Mutating a nanobody against sporulation protein YqfC

The target is sporulation protein YqfC from Eubacteriales, possibly a single domain of it: MKKNKTKNILIKSIKKGLTEGIELPNEIVLNIPLITIIGKNKIVIENFKNIVQYSNENIKVNTSCGIFEIVGKSLFLKELNKNKILIKGILKQFEFM

The starting nanobody, numbered sequentially along its chain, is: QVQLVESGGGLVQAGGSLRLSCTASGRTSGIIEVAWFRQAPGKERDRVSAIMWSSGKTWYHDSVKGRFTISRDNAKNTVYLQMNSLKPEDTAVYYCAALVNIDPRTNIYEYYWGQGTQVTVSS

A model of the two together, with the target as the first chain:
Amino acid sequence: MKKNKTKNILIKSIKKGLTEGIELPNEIVLNIPLITIIGKNKIVIENFKNIVQYSNENIKVNTSCGIFEIVGKSLFLKELNKNKILIKGILKQFEFM
Amino acid sequence: QVQLVESGGGLVQAGGSLRLSCTASGRTSGIIEVAWFRQAPGKERDRVSAIMWSSGKTWYHDSVKGRFTISRDNAKNTVYLQMNSLKPEDTAVYYCAALVNIDPRTNIYEYYWGQGTQVTVSS
Repeated sequence: MKKNKTKNILIKSIKKGLTEGIELPNEIVLNIPLITIIGKNKIVIENFKNIVQYSNENIKVNTSCGIFEIVGKSLFLKELNKNKILIKGILKQFEFM
Repeated sequence: QVQLVESGGGLVQAGGSLRLSCTASGRTSGIIEVAWFRQAPGKERDRVSAIMWSSGKTWYHDSVKGRFTISRDNAKNTVYLQMNSLKPEDTAVYYCAALVNIDPRTNIYEYYWGQGTQVTVSS
């Protein structure tokens, strides 16, 4: 009961935000990958589809904008869940293929 | 699904040694990499060592290089972390983690984690 009631209130608040104040660019951002590069040792990818290739030198991530490739040394996934990938290591190159 | 069970943790004096074990069961055919992570109180979980499943290539964090050795026994589906010359700074909960391709048609990757084993190094 309490958990379902809280969930319904949250859903209602999200719909209200989308109709009352959220501009089109924000809605588009929610559907495309958000890629954040922090220094030369960390990449965060949000709103991805799946990992296409994983090695400690090359990681390829499928997104709505194409496959994003990371090339480096000692690459690994520090975090992985359905919404976010956190890649750490020595970053050399990255690009959309 | 993959289940991971760690063992071998405990209390040891500085300069001592421990060997951690991580035994994998379930759908192990999709394992890409097995890694040891550790987390000390108040700190982020960090990767300590890893072994790529197909190639056997190993990796070590600089803070443990030369002191820790990762290895595997394919017959037992077990990964080992031999920890030598232990320091109080190595005190943490150690986690075994497996990166698994759970659907080779679509390349859906997931991490599976063990419950963790406490390693305490006293001075």

All structures and outcomes here come from calculation, and none has been measured in an experiment.

Problem: In round 1, how does p.Met52Tyr, in the nanobody's CDR2 loop, affect the design?

Solution: It is predicted to weaken binding. Met52 rests against target Tyr54, whereas the new tyrosine only grazes it, and nanobody Glu33 loses its hydrogen bond to target Asn56. A flexible methionine probably fits here more easily than a rigid ring. The starting design remains the running best.

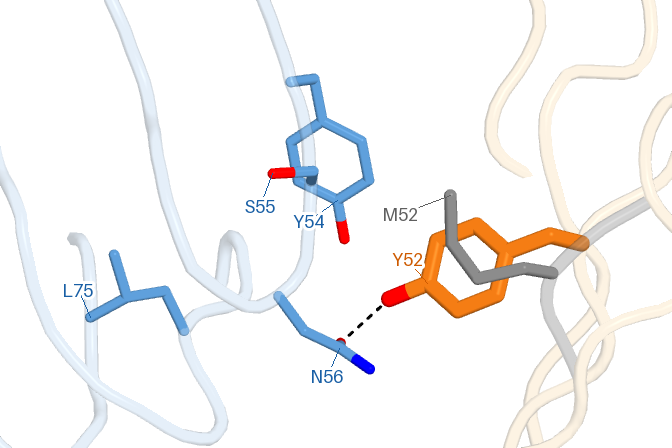
The p.Met52Tyr site with target Tyr54 and Asn56, showing the old side chain in gray, the new one in orange and target residues in blue. Throughout, dashed lines are the polar contacts of just the one model drawn; the description keeps to bonds found in a majority of the models.

Problem: What does reversing a CDR1 charge with p.Glu33Lys do in round 2?

Solution: The calculation strongly disfavors it, and it is dropped. Glu33 lies against target Tyr54 and hydrogen-bonds to both Tyr54 and Asn56. With lysine, the nanobody cannot be placed reliably. A carboxylate accepts hydrogen bonds and lysine's charged tip only donates them, which may explain the loss.

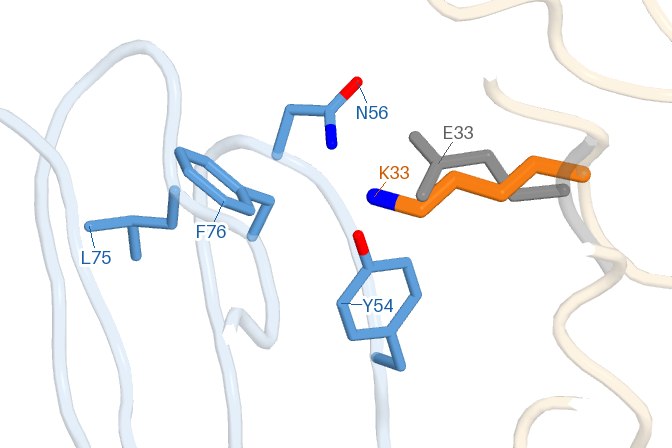
The p.Glu33Lys variant laid onto the earlier pose, near target Tyr54 and Asn56.

Problem: Round 3 puts tyrosines into CDR2 and CDR3 with p.Lys57Tyr/p.Leu99Tyr. How does the pair fare?

Solution: It is predicted to bind far worse and is discarded. Lys57 forms a salt bridge with target Glu57, while Leu99 nestles against target Tyr54 and Leu77. The variant has no dependable pose. Lost charge, added bulk or both could be responsible.

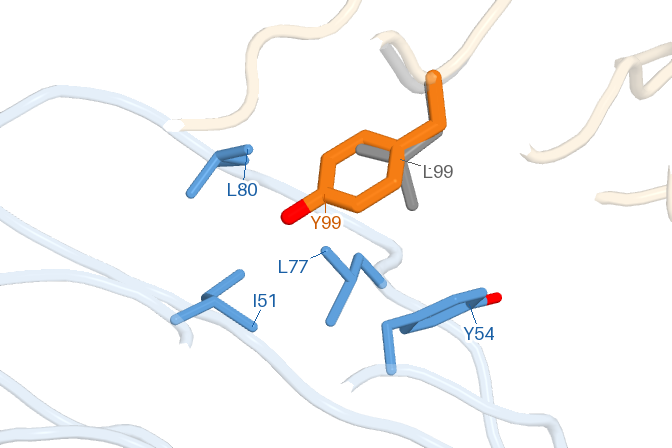
The p.Leu99Tyr site laid onto the earlier pose, with target Tyr54 and Leu77.

Problem: In round 4, what follows from p.Tyr111Gln in CDR3?

Solution: The calculation favors it, making it the running best. Tyr111 leans on target Leu77 and hydrogen-bonds to its backbone. Glutamine keeps that bond, adds one to the backbone of target Leu80, and leans on Leu80 instead. A slender, flexible side chain seems to suit this stretch of strand better than a ring.

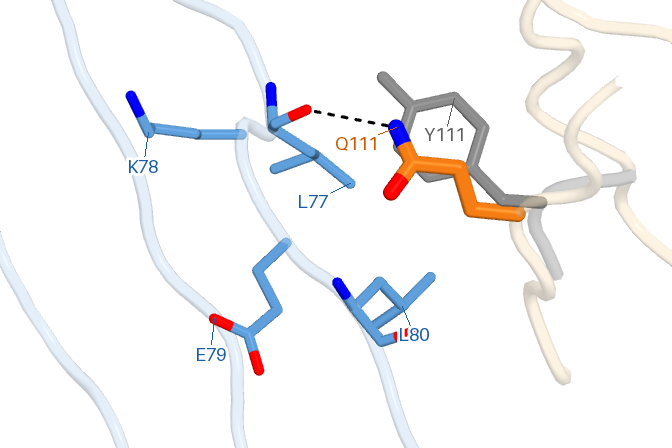
The p.Tyr111Gln site beside target Leu77 and Leu80.

Problem: Round 5 adds a negative charge to CDR3 with p.Asn107Glu. What is the effect?

Solution: Predicted binding weakens, so asparagine stays. In the running best, Asn107 only brushes target Asn50, Ile51 and Val52. The glutamate variant makes a backbone hydrogen bond with Asn50, so the contacts do not explain the decline.

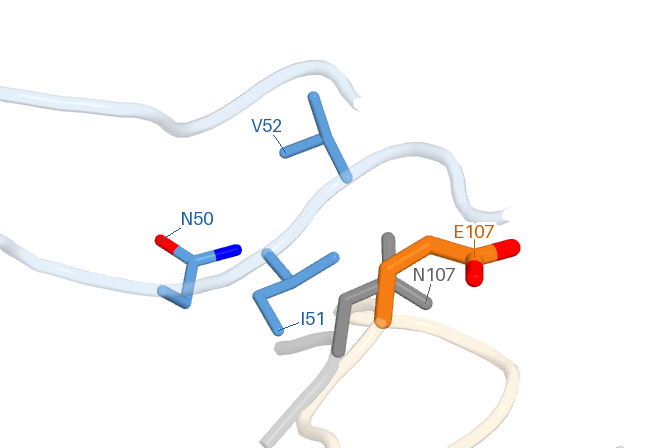
The p.Asn107Glu site with target Asn50, Ile51 and Val52.

Problem: How does the uncharged side chain of p.Glu33Met fare in round 6?

Solution: This variant is predicted to bind much worse and is set aside. No trustworthy pose emerges. Methionine is about as long as glutamate but is poorly equipped to replace its hydrogen bonds to target Tyr54 and Asn56. Together with round 2, this suggests that filling the space is not enough.

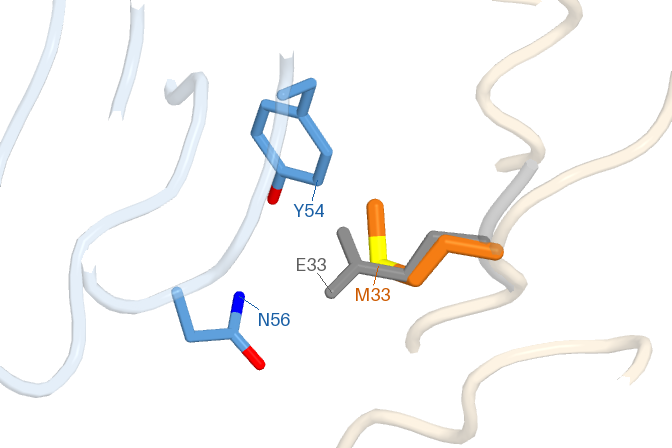
The p.Glu33Met variant laid onto the earlier pose, with target Tyr54 and Asn56.

Problem: Round 7 tries p.Tyr109Arg in CDR3. What happens?

Solution: It is heavily disfavored by the calculation, and tyrosine stays. The Tyr109 ring sits against target Ile51, while the arginine variant's position on the target is uncertain. A charged group is probably a poor partner for isoleucine's hydrocarbon surface.

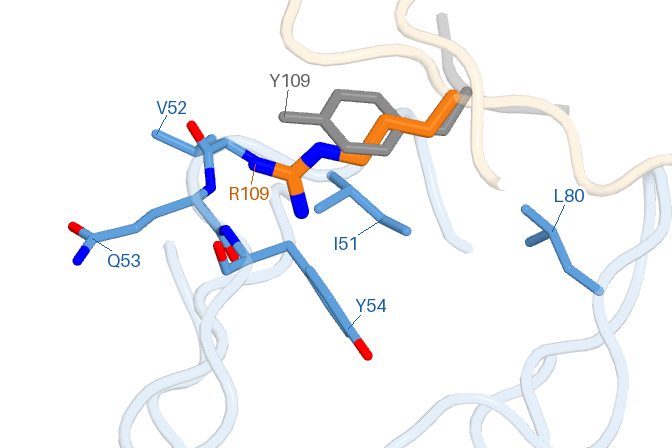
The p.Tyr109Arg variant laid onto the earlier pose, near target Ile51 and Tyr54.

Problem: In round 8, what does removing a methyl group from CDR3 with p.Thr106Ser do?

Solution: Predicted binding is essentially unchanged, and the running best keeps threonine. Both residues make a backbone hydrogen bond with target Asn50, so the methyl group appears to contribute little.

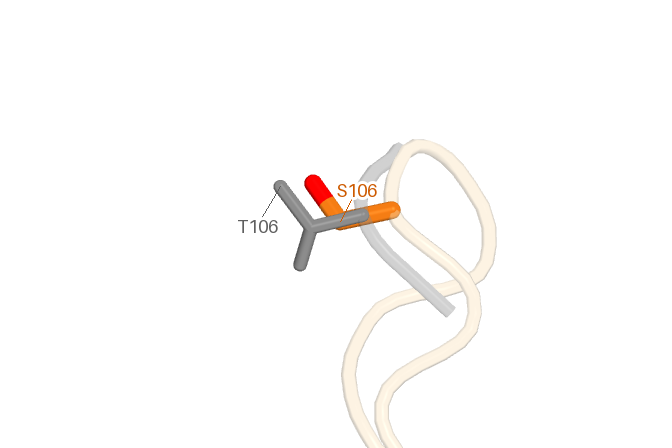
The p.Thr106Ser site, with no target residue close enough to be drawn.

Problem: What does the calculation make of p.Tyr109Lys in round 9?

Solution: It disfavors the mutation sharply, leaving the running best as it is. The ring that covers target Ile51 is gone, and the complex cannot be modelled with confidence. Lysine and arginine fare alike, suggesting that this spot needs a ring, rejects positive charge, or both.

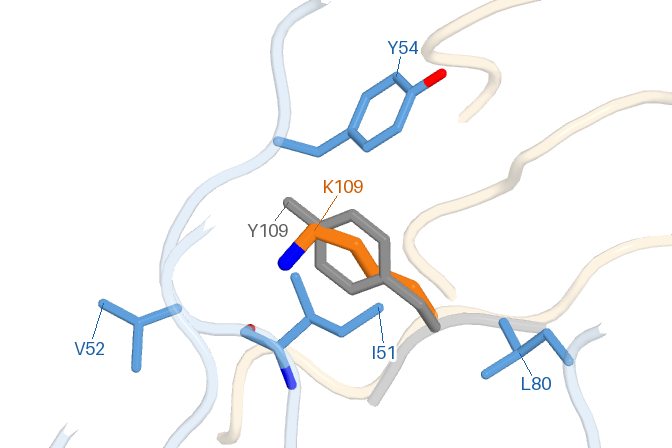
The p.Tyr109Lys variant laid onto the earlier pose, near target Ile51 and Tyr54.

Problem: Round 10 alters CDR1 and CDR3 together through p.Ile32Arg/p.Leu99Phe. What results?

Solution: A large loss of binding is predicted, and neither mutation is kept. Ile32 has only a glancing contact with target Tyr54, whereas Leu99 fits against Tyr54 and Leu77. The variant finds no reliable placement. Phenylalanine may crowd that site, but the new arginine could equally be the cause.

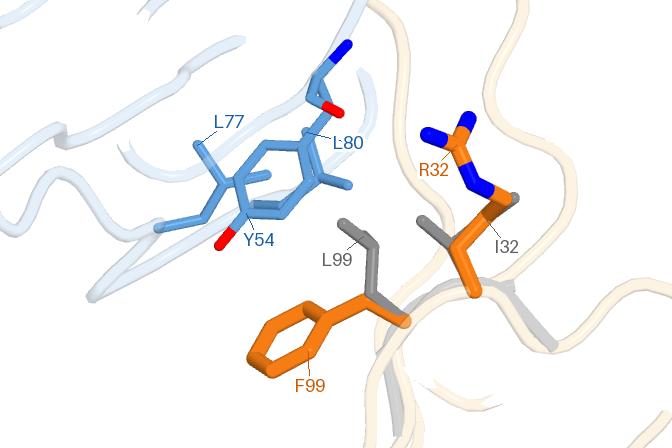
The p.Ile32Arg/p.Leu99Phe variant laid onto the earlier pose, with target Tyr54 and Leu77.

Problem: How do the glutamines of p.Glu33Gln/p.Asn107Gln perform in round 11?

Solution: The pair is predicted to weaken binding greatly and is dropped. Again the pose is uncertain. Gln33 keeps glutamate's shape but lacks its charge, which could weaken the hydrogen bonds to target Tyr54 and Asn56. Asn107 only skims the target, yet it mattered in round 5, so neither mutation can be singled out.

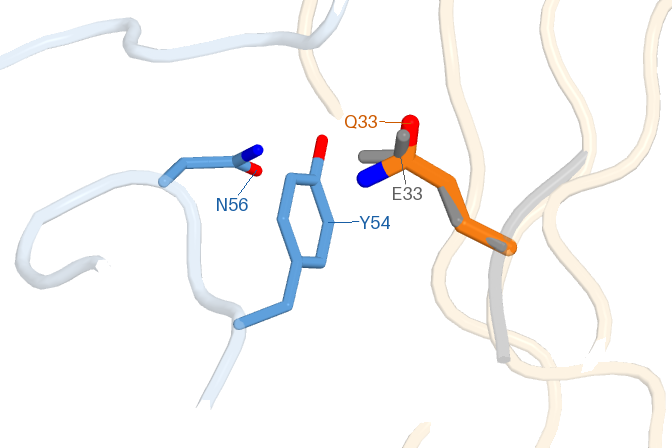
The p.Glu33Gln site laid onto the earlier pose, with target Tyr54 and Asn56.

Problem: Round 12 makes CDR3 less polar with p.Tyr109Phe/p.Gln111Met. What is the outcome?

Solution: The variant is predicted to bind better and becomes the running best. Phe109 preserves the ring's contact with target Ile51. Met111 gives up glutamine's hydrogen bonds to the target backbone but lies against both Leu77 and Leu80. Hydrophobic contact plausibly makes up for those bonds, although the gain belongs to the pair.

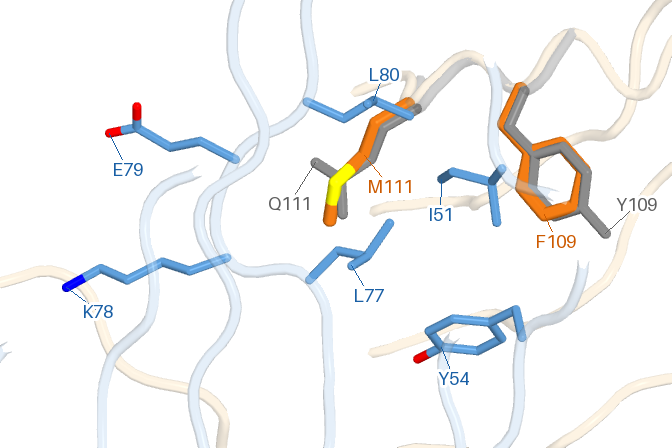
The p.Tyr109Phe/p.Gln111Met sites with target Ile51, Leu77 and Leu80.

Problem: In round 13, what comes of p.Glu33Leu/p.Leu99Phe?

Solution: The calculation strongly disfavors the combination, which is discarded. Leucine cannot supply Glu33's hydrogen bonds to target Tyr54 and Asn56, and phenylalanine enlarges the side chain facing Tyr54 and Leu77. No convincing pose results. Given rounds 2 and 6, losing Glu33 could suffice, so this says little about Phe99.

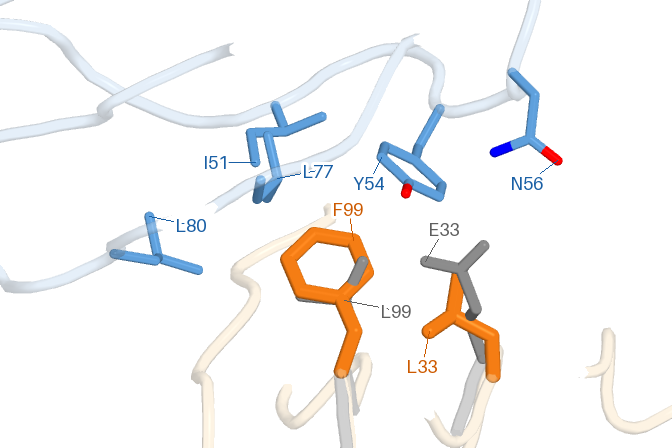
The p.Glu33Leu/p.Leu99Phe variant laid onto the earlier pose, with target Tyr54, Asn56 and Leu77.

Problem: Round 14 exchanges aromatic side chains in CDR2 with p.Trp59Tyr. How does that go?

Solution: It is predicted to strengthen binding and joins the running best. Trp59 touches and hydrogen-bonds to target Ser74. Tyr59 instead settles against target Asn56 and Glu57 and hydrogen-bonds to Glu57, while nanobody Arg47 gains a hydrogen bond to Asn56. The smaller ring and its hydroxyl appear well matched to this polar loop.

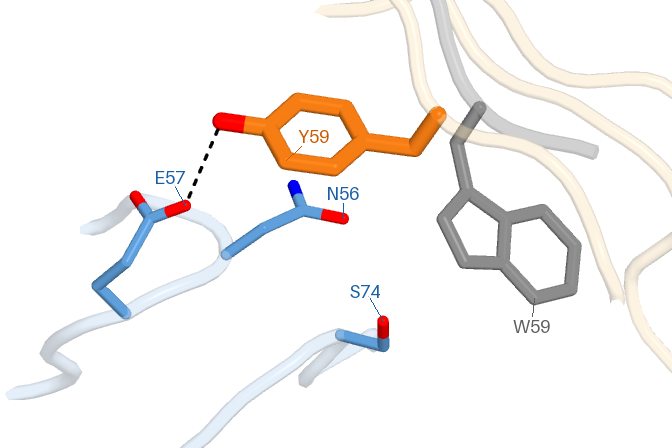
The p.Trp59Tyr site with target Asn56, Glu57 and Ser74.

Problem: What is the effect of p.Lys57Thr/p.Leu99Lys in round 15?

Solution: Predicted binding falls steeply, and both mutations are dropped. The variant cannot be positioned with any certainty. Threonine cannot form the salt bridge to target Glu57, and Lys99 brings a charge to the site where leucine meets target Tyr54 and Leu77. Either could be costly.

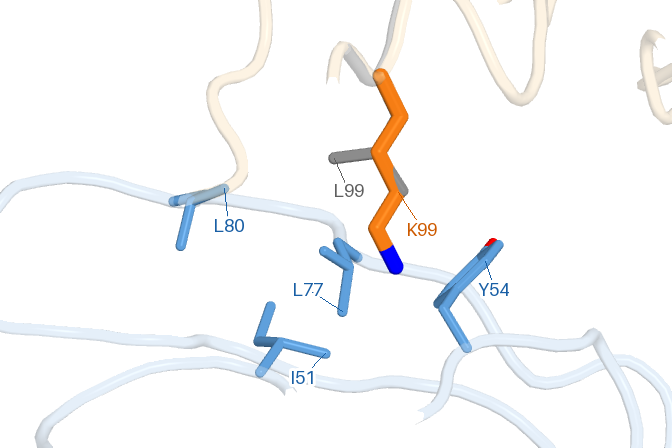
The p.Leu99Lys site laid onto the earlier pose, with target Tyr54 and Leu77.

Problem: Round 16 removes a side chain with p.Tyr59Gly. What follows?

Solution: The calculation disfavors it, so tyrosine stays. Gly59 makes no lasting contact with the target, and nanobody Glu33 and Arg47 both lose their hydrogen bonds to target Asn56. A new contact between nanobody Phe37 and target Lys78 does not compensate. Tyr59 may therefore help support the bonds around it.

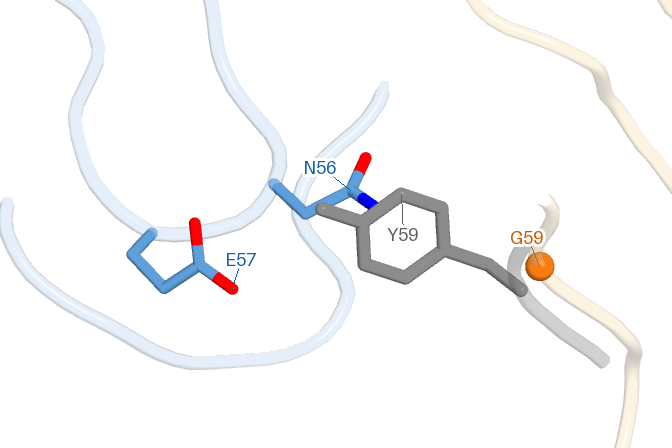
The p.Tyr59Gly site beside target Asn56 and Glu57.

Problem: In round 17, what does the CDR3 charge reversal p.Glu110Lys do?

Solution: The calculation is largely indifferent, and glutamate is retained. Either residue only grazes target Leu80, which probably explains the tolerance. A salt bridge appears between nanobody Glu44 and target Lys42, without a clear benefit.

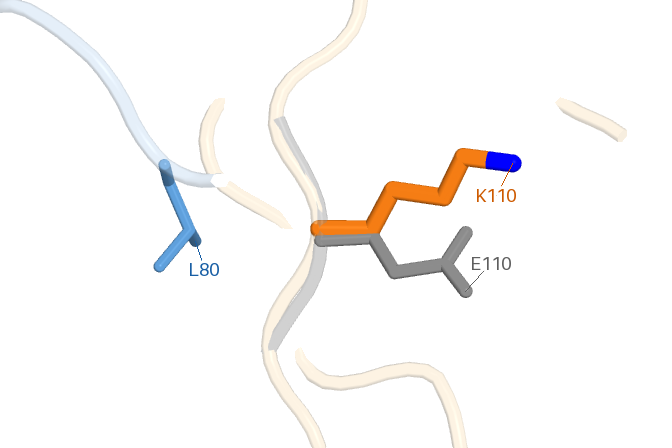
The p.Glu110Lys site near target Leu80.

Problem: How does p.Lys57Arg fare in round 18?

Solution: It is predicted to bind about as well, and the running best keeps lysine. Arginine preserves the salt bridge with target Glu57, so either positive side chain seems to serve.

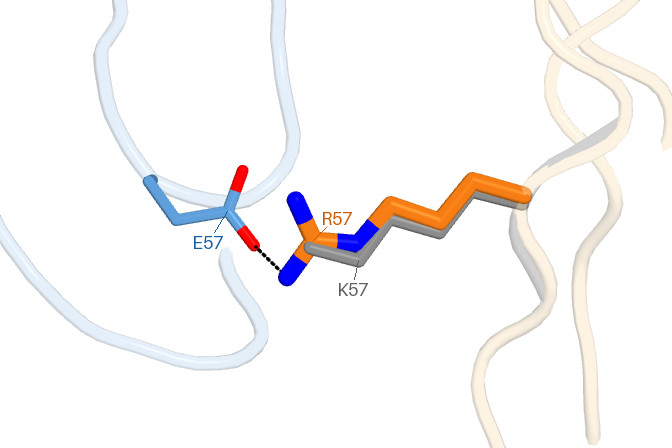
The p.Lys57Arg site with target Glu57.

The best design overall carries p.Trp59Tyr/p.Tyr109Phe/p.Tyr111Met, has a confidently modelled interface, and is predicted to bind far better than the start: QVQLVESGGGLVQAGGSLRLSCTASGRTSGIIEVAWFRQAPGKERDRVSAIMWSSGKTYYHDSVKGRFTISRDNAKNTVYLQMNSLKPEDTAVYYCAALVNIDPRTNIFEMYWGQGTQVTVSS

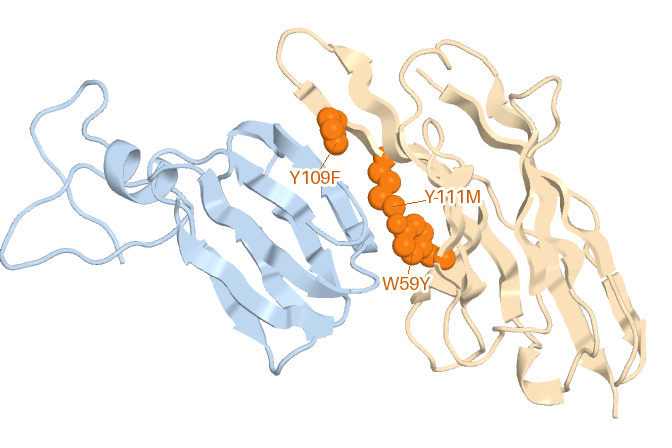
The final complex, with the target in pale blue, the nanobody in pale orange and side chains that differ from the start as orange spheres.

The predictions favor a binder that combines polar contacts around target Tyr54, Asn56 and Glu57 with hydrophobic cover for target Ile51, Leu77 and Leu80. On the polar side, they favor glutamate at nanobody position 33, flexible methionine at 52, tyrosine at 59, and lysine or arginine at 57. On the hydrophobic side, they favor phenylalanine at 109 together with methionine at 111. Leucine is the cautious choice at 99, although it is never mutated alone.

The nanobody framework also contributes in the model, though it goes untested. Its Phe37 and Arg47 lie against target Phe76, Arg47 bonds to target Asn56, Glu44 and Arg45 engage target Lys78, and Asp46 pairs with target Lys88.

Nanobody position 106 tolerates serine, and 110 tolerates lysine. The predictions argue most strongly against replacing Glu33 or putting a positive charge at 109, and also against tyrosine at 52, glutamate at 107 and glycine at 59.